# Mutating a minibinder against ferric uptake regulation protein

The starting design was a 72-residue minibinder modelled against ferric uptake regulation protein from the Bacteroidota/Chlorobiota group.

Target sequence: MDYNSSIEILKKYIKENNLRSTPERERILKEVIKLDDHFNAEQLYNHLKKKDDKIVLATVYNTLDLFVSTGILTKYRLGAEHSYYEKVIDKPGHHHLICLECGSIVEFVAETLSNYEIKIAKQNNFKIHNSTHQIFGICEECQQKK

Starting design: GKQYLEIEMPVVKDGEVVAVIEIIFEVEGGIPRVVSINYLEKDEEGLKNIEKELEEAVRRALRIARRVIKAQ

Backbone model:
């Protein structure tokens, strides 16, 4: 998900829920979208503080939880550790390679498969809401254990 | 020991968030097991016929759970 799509989601949510728009939320969103992996609130706060000396940790927590409510982020916590956040992946036509031995999941995009699905749906007057494909096998790492 | 992994996952239908669910996994021996699913936020009108979207949200949560456990 890129920033332009994410800012539209955030602005819609703010308007629909009668919340106040703040430039600080948009600045936080911009930095969140640049991250490629998971993070906790303190990691993001330390990064933001280098650019804006006046940012407050509580604001970072509240803003990240808002982003979960909008569907931009997911939140998870293992045991008593800090909460972690990561972007929701919602690209259409995502398919999965699933290792039967370790359970690893590799996501892939196959435009040709997606196009074929659309063709079949049209031929049957079927409205597509979603499609997913799972390929089960043995990942490279598990193959090498033998 | 047992550990618990708590995941807050948005449920999306037709490009709109209709709920946020909390999924709690019990993790023992490197294996996650769902022990509860609760709604944290929900749009009552959007909740009609969401079984497919809910299954997808749980599947995303399980993928996160397996990744987190493997990193242990």
């Amino acid at each position: 998900m890129d920033y332009n799509s994410s800012i539209e989601i955030l602005k819609k949510y703010i308007k629909e829920n009668n919340l106040r728009s703040t430039p600080e939320r948009e600045r936080i969103l911009k930095e969140v979208i640049k991250l490629d992996d998971h993070f906790n609130a303190e990691q993001l706060y330390n990064h933001l503080k280098k650019k804006d000396d006046k940012i407050v940790l509580a604001t970072v927590y509240n803003t990240l939880d808002l982003f979960v409510s909008t569907g931009i982020l997911t939140k998870y916590r293992l045991g008593a550790e800090h909460s972690y956040y990561e972007k929701v992946i919602d690209k259409p036509g995502h398919h999965h390679l699933i290792c039967l031995e370790c359970g690893s999941i590799v996501e892939f995009v196959a435009e040709t498969l997606s196009n074929y699905e659309i063709k079949i749906a049209k031929q049957n007057n079927f409205k597509i809401h979603n499609s997913t494909h799972q390929i089960f096998g043995i990942c490279e790492e598990c193959q090498q254990k033998k | 020991g047992k550990q618990y992994l708590e995941i807050e996952m948005p449920v999306v239908k037709d490009g709109e968030v209709v709920a946020v669910i909390e999924i709690i996994f019990e993790v023992e021996g490197g294996i996650p097991r769902v022990v509860s699913i609760n709604y944290l936020e929900k749009d009552e009108e959007g909740l009609k016929n969401i079984e497919k979207e809910l299954e997808e949200a749980v599947r995303r949560a399980l993928r996160i759970a397996r990744r987190v456990i493997k990193a242990q």

The binder's first strand paired with the target, forming backbone hydrogen bonds from Tyr4, Glu6 and Glu8 to target Gly79, Arg77 and Lys75, respectively. Binder Leu5, Ile7, Ile64 and Val68 gathered around target Tyr76. Binder Arg67, on the helix, reached target Tyr76 and Glu86, while binder Glu41, on the third strand, hydrogen-bonded to target Ser69.

All structures here were computed, and the binding outcomes are predictions drawn from them rather than measurements. Mutations always refer to the binder, and each trial was built on and compared with the best design so far.

## Trial 1

Ile7Phe/Arg67Glu was predicted to be damaging, and the variant could not be placed reliably. Ile7 had packed against target Tyr76, while Arg67 had hydrogen-bonded to that tyrosine and formed a salt bridge with target Glu86. Glutamate at 67 would face a like charge, and phenylalanine at 7 might crowd the tyrosine. Either could explain the result.

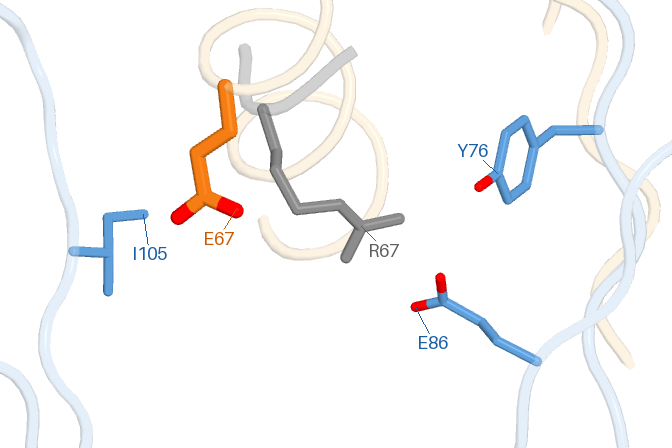
Arg67Glu laid onto the earlier pose near target Tyr76, Glu86 and Ile105, with the old side chain gray, the new one orange and target residues blue. In every panel, a dashed line is a polar contact in that particular model; a bond that most other predictions lack is treated as absent in the text.

## Trial 2

With Glu6Gln/Glu41Met, predicted affinity fell. Glu6 had formed a salt bridge with target Arg77, which neutral glutamine cannot do, and methionine is a poor substitute for Glu41 as a hydrogen-bond partner of target Ser69. No dependable pose emerged to show which change mattered.

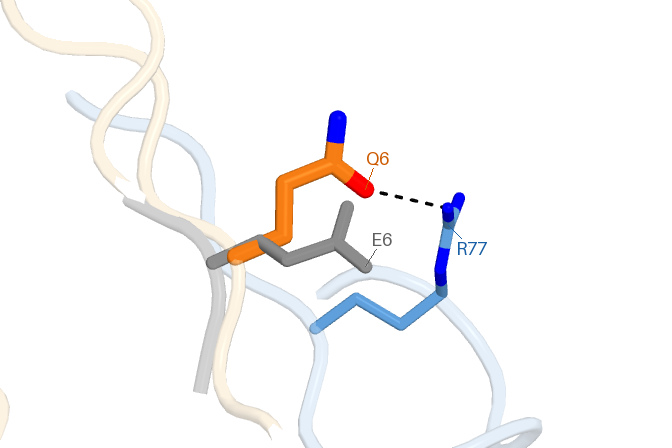
Glu6Gln beside target Arg77.

## Trial 3

Tyr4Gln/Arg67Phe was less likely to bind, by the model, and its placement was uncertain. Tyr4 had bonded to target Gly79 through its backbone, which glutamine could also do. Phenylalanine, however, offers neither the charge nor the hydrogen-bond donors that Arg67 had presented to target Glu86 and Tyr76, making it the more obvious suspect.

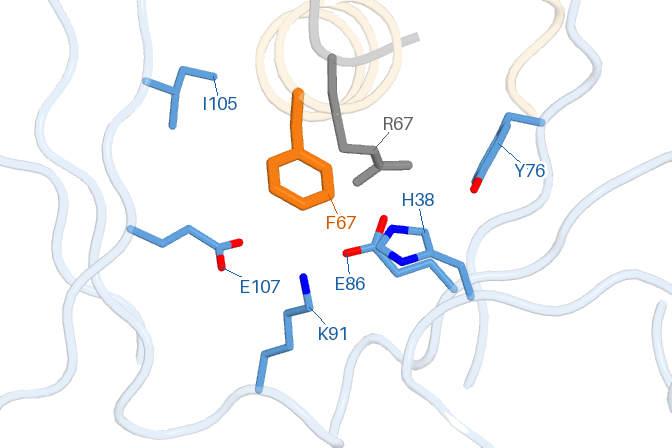
Arg67Phe among target residues including Tyr76, Glu86 and Ile105.

## Trial 4

Lys52Glu was predicted to be tolerated, with essentially no change. On the helix, Lys52 had rested against target Asn130. The glutamate found no lasting partner, while binder Arg63 gained a hydrogen bond to target His94. The lysine's contact thus appeared dispensable, but the starting design remained the best so far.

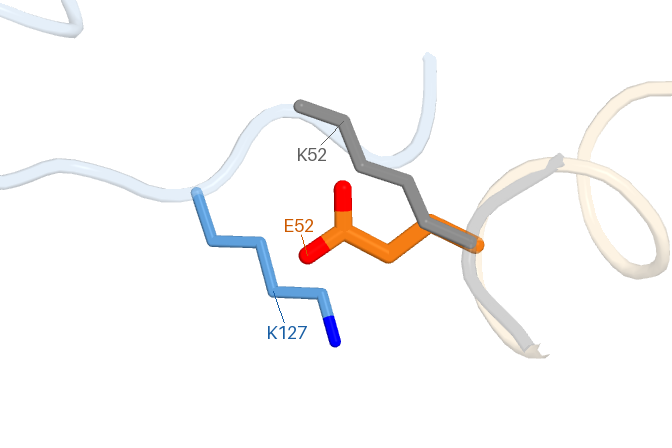
Lys52Glu near target Lys127, with the old binder laid onto the new pose.

## Trial 5

Glu6Phe was predicted to boost binding and was carried forward. This first-strand position kept its backbone hydrogen bond with target Arg77 but traded the salt bridge for packing against the same residue. An aromatic ring can lie along arginine's aliphatic stem and flat, charged tip, which may be worth more than an ion pair competing with water.

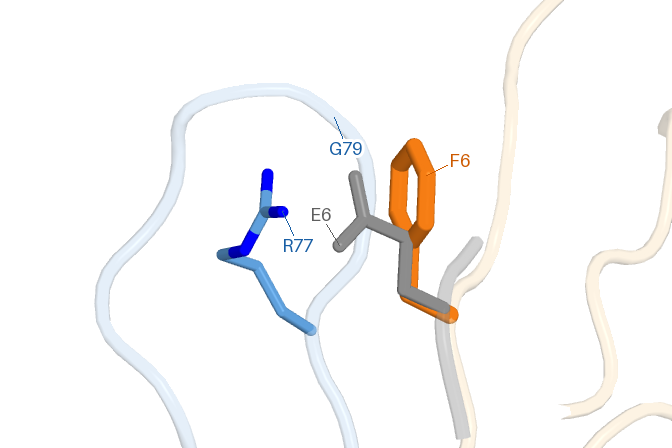
Glu6Phe with target Arg77 and Gly79.

## Trial 6

Predicted affinity fell sharply with Glu41Thr/Lys52Val, and the model settled on no convincing complex. Threonine may be too short to reach target Ser69 as Glu41 had. Lys52 had only grazed target His129, so little contact was at stake there, although valine is unfavorable in a helix.

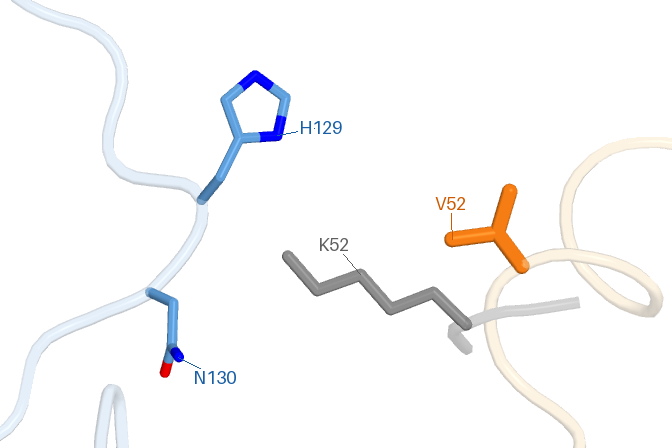
Lys52Val laid onto the earlier pose near target His129 and Asn130.

## Trial 7

Ile7Val/Glu8Pro was predicted to be severely damaging, leaving no trustworthy pose. Glu8 had made backbone hydrogen bonds with target Thr74 and Lys75, as well as packing against the lysine and forming a salt bridge with it. Proline lacks both the backbone NH and the charge, so it probably disrupted the strand pairing. Valine would also offer target Tyr76 less surface than Ile7 had.

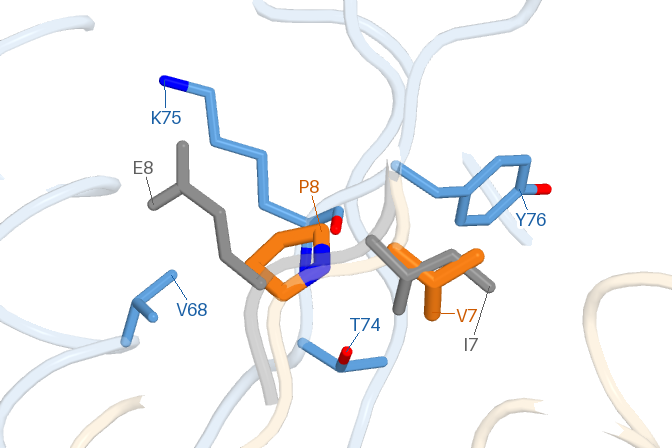
Glu8Pro and Ile7Val laid onto the earlier pose beside target Thr74, Lys75 and Tyr76.

## Trial 8

Ile64Gln was predicted to diminish binding. From the helix, Ile64 had packed on target Tyr76 and Glu86, and this mutation alone left the binder without a well-defined position. A flexible, polar amide presumably fitted that site less well than a compact, branched hydrocarbon.

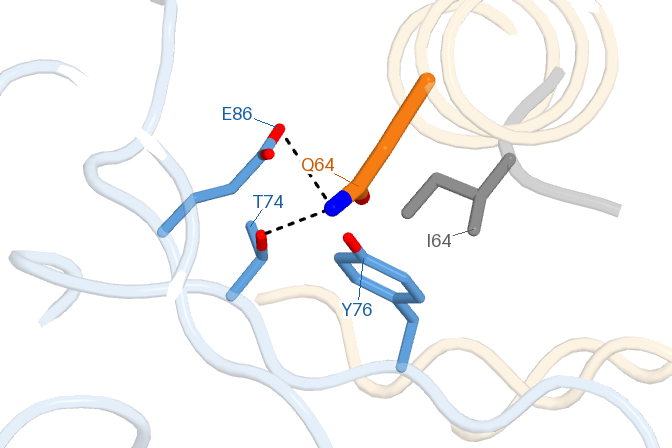
Ile64Gln near target Thr74, Tyr76 and Glu86.

## Trial 9

The Phe6Leu/Ile64Met variant was much less likely to bind, by the model, and could not be docked with confidence. Leucine removed the ring that had lain against target Arg77, and methionine replaced the branched side chain on target Tyr76 and Glu86. Both are hydrophobic, suggesting that shape mattered at one or both sites.

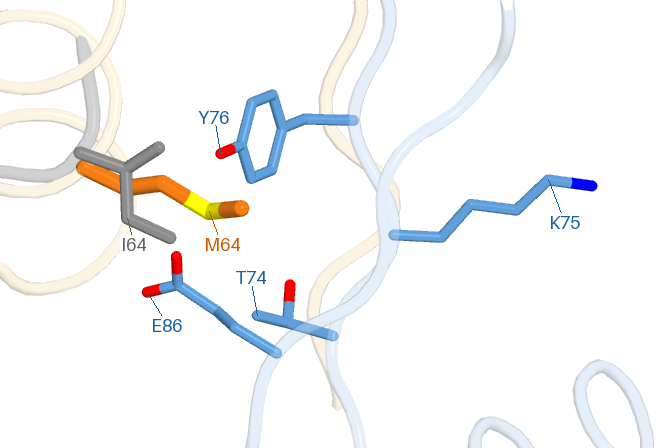
Ile64Met laid onto the earlier pose near target Thr74, Tyr76 and Glu86.

## Trial 10

Lys52Met/Arg67Met brought a steep fall in predicted affinity, with no reliable pose. Lys52 had scarcely met target His129, whereas Arg67 had bonded to target Tyr76 and Glu86. Methionine keeps much of arginine's length without its charged tip, so losing those polar contacts was the likelier cause.

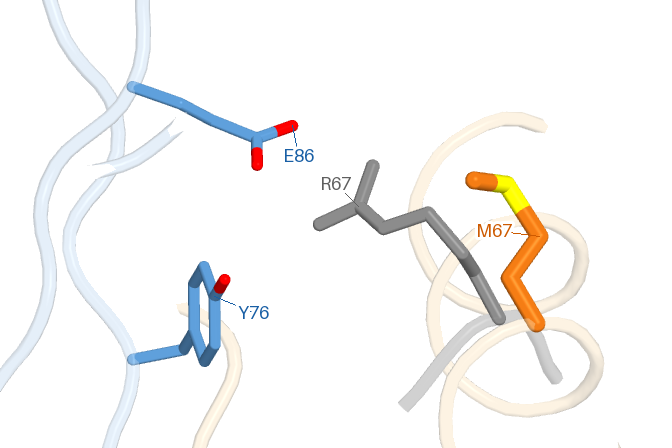
Arg67Met laid onto the earlier pose beside target Tyr76 and Glu86.

## Trial 11

For Val17Tyr/Glu56Tyr the prediction was diminished binding, and the arrangement of the complex was unclear. Val17, on the second strand, had packed against target Thr70, where a tyrosine might be too bulky. Glu56, on the helix, had held no consistent contact, so the interface said little about its part.

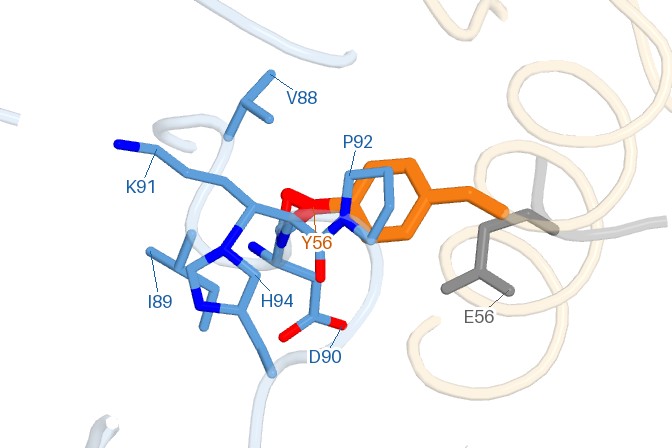
Glu56Tyr near target Asp90, Lys91, Pro92 and His94.

## Trial 12

Ile7Val/Glu41Tyr was predicted to be damaging. Valine trimmed the side chain that had packed on target Tyr76, while tyrosine put a large ring where glutamate had hydrogen-bonded to target Ser69. Without a credible pose, the two effects could not be separated.

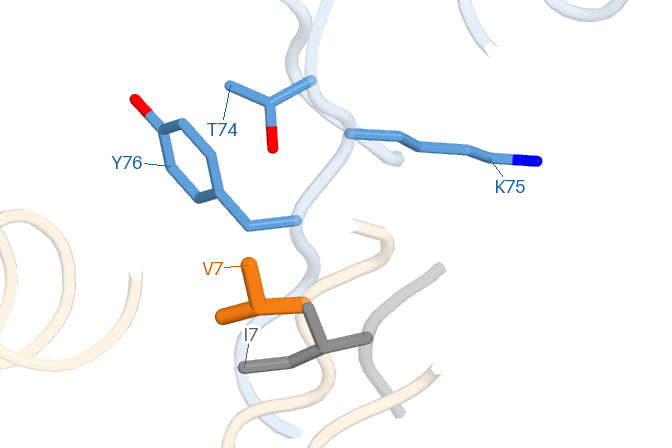
Ile7Val beside target Thr74, Lys75 and Tyr76.

## Trial 13

Predicted affinity fell with Glu8Ala/Ile64Val, which also lacked a settled pose. Alanine could keep the backbone bonds of Glu8 but not its salt bridge to target Lys75, and valine would reach less far toward target Tyr76 and Glu86. Shortening either side chain may have loosened the fit.

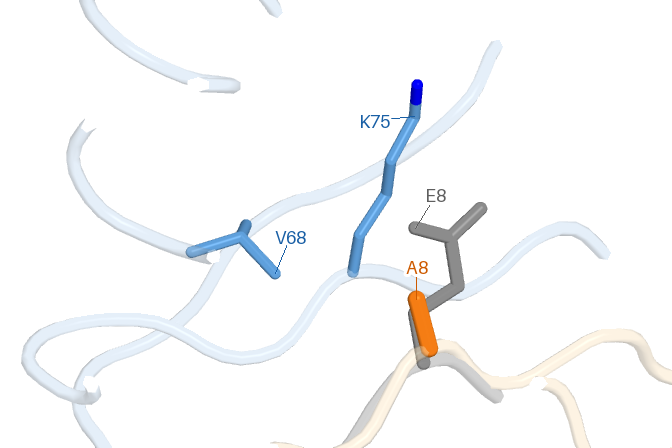
Glu8Ala with target Val68 and Lys75.

## Trial 14

Val12Phe/Gly15Ser was predicted to be highly advantageous and became the best design so far. Neither position had held a steady contact before. Phe12, on the first strand, now packed against target Gly71, Val88, Lys91 and Pro92, while Ser15, in the following loop, just brushed Pro92. The ring probably contributed most by covering nonpolar surface beyond valine's reach, though it was not tested alone.

Elsewhere, binder Arg63 gained a salt bridge with target Asp90, while binder Glu8 and Pro10 lost their contacts with target Thr74.

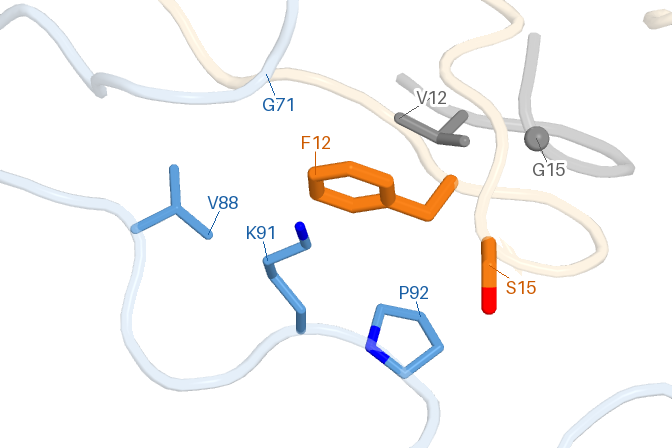
Val12Phe and Gly15Ser with target Gly71, Val88, Lys91 and Pro92.

## Trial 15

Gln3Leu/Val27Leu raised predicted affinity, and both mutations were kept. Like the glutamine before it, Leu3 packed on target Leu78, and Leu27, in another loop, now touched that residue lightly. Nonpolar neighbors plausibly suited this leucine better. Binder Val68 also regained contact with it, and binder Glu8 recovered its backbone bond to target Thr74. Meanwhile, binder Gln72 left target Leu78 and binder Ile64 left target Thr74.

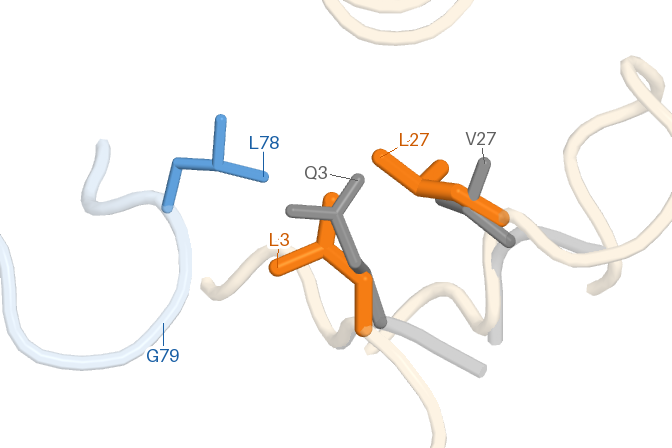
Gln3Leu and Val27Leu near target Leu78 and Gly79, with the old binder laid onto the new pose.

## Trial 16

Glu16Lys/Lys52Glu/Glu56Leu was more likely to bind, by the model, and was carried forward. Binder Glu16 had formed a salt bridge with target Lys12, binder Glu56 had by now come to pack against and hydrogen-bond to target Asn130, and binder Lys52 had no regular partner. None of the replacements contacted the target steadily, so the contacts did not explain the gain.

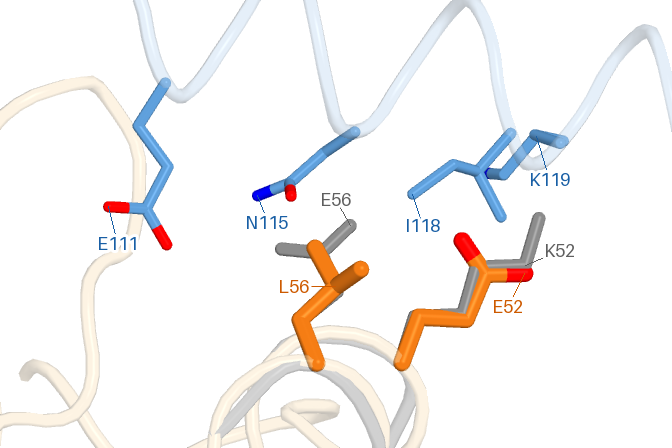
Glu56Leu and Lys52Glu near target Glu111, Asn115, Ile118 and Lys119, with the old binder laid onto the new pose.

## Trial 17

Glu41Ala/Glu53Gln was predicted to diminish binding greatly. Alanine lost the hydrogen bond to target Ser69, and the binder shifted on the target. Helix position 53 had no steady contact before or after, which pointed to Glu41 as an anchor without proving it.

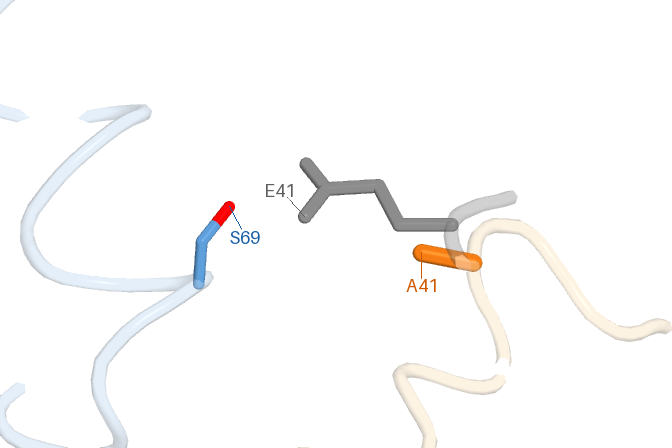
Glu41Ala beside target Ser69.

## The final design

The best design overall came from trial 16 and carried Gln3Leu/Glu6Phe/Val12Phe/Gly15Ser/Glu16Lys/Val27Leu/Lys52Glu/Glu56Leu. Its interface was modelled with confidence, and it was predicted to be far more likely to bind than the starting design.

Final design: GKLYLFIEMPVFKDSKVVAVIEIIFELEGGIPRVVSINYLEKDEEGLKNIEEELELAVRRALRIARRVIKAQ

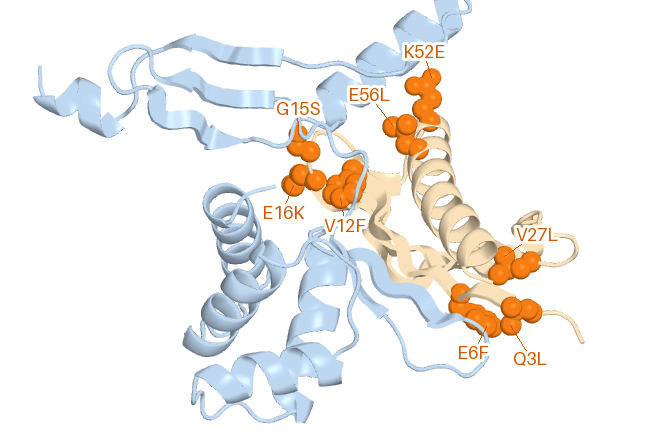
The whole final complex, with the target pale blue, the binder pale orange and side chains that differ from the start as orange spheres.

## What the predictions favor

The predictions favored a binder strand paired with target Lys75 through Gly79 and flanked by well-fitted nonpolar side chains. On the binder, that meant phenylalanine at 6 against target Arg77, phenylalanine at 12 over target Gly71, Val88 and Lys91, and isoleucines at 7 and 64 on target Tyr76. Binder Leu3, Leu5 and Val68 covered target Leu78.

The favored polar residues were binder Arg67 for target Tyr76 and Glu86, binder Glu41 for target Ser69, and binder Glu8 beside target Lys75, with binder Arg63 also pairing with target Asp90. Binder position 52 accepted a charge reversal.

The models argued against proline in the pairing strand, a polar residue at 64, and replacing Arg67 or Glu41. Every variant altering binder position 7, 8, 41, 64 or 67 was predicted to fare worse, although among those mutations only Ile64Gln was tested alone.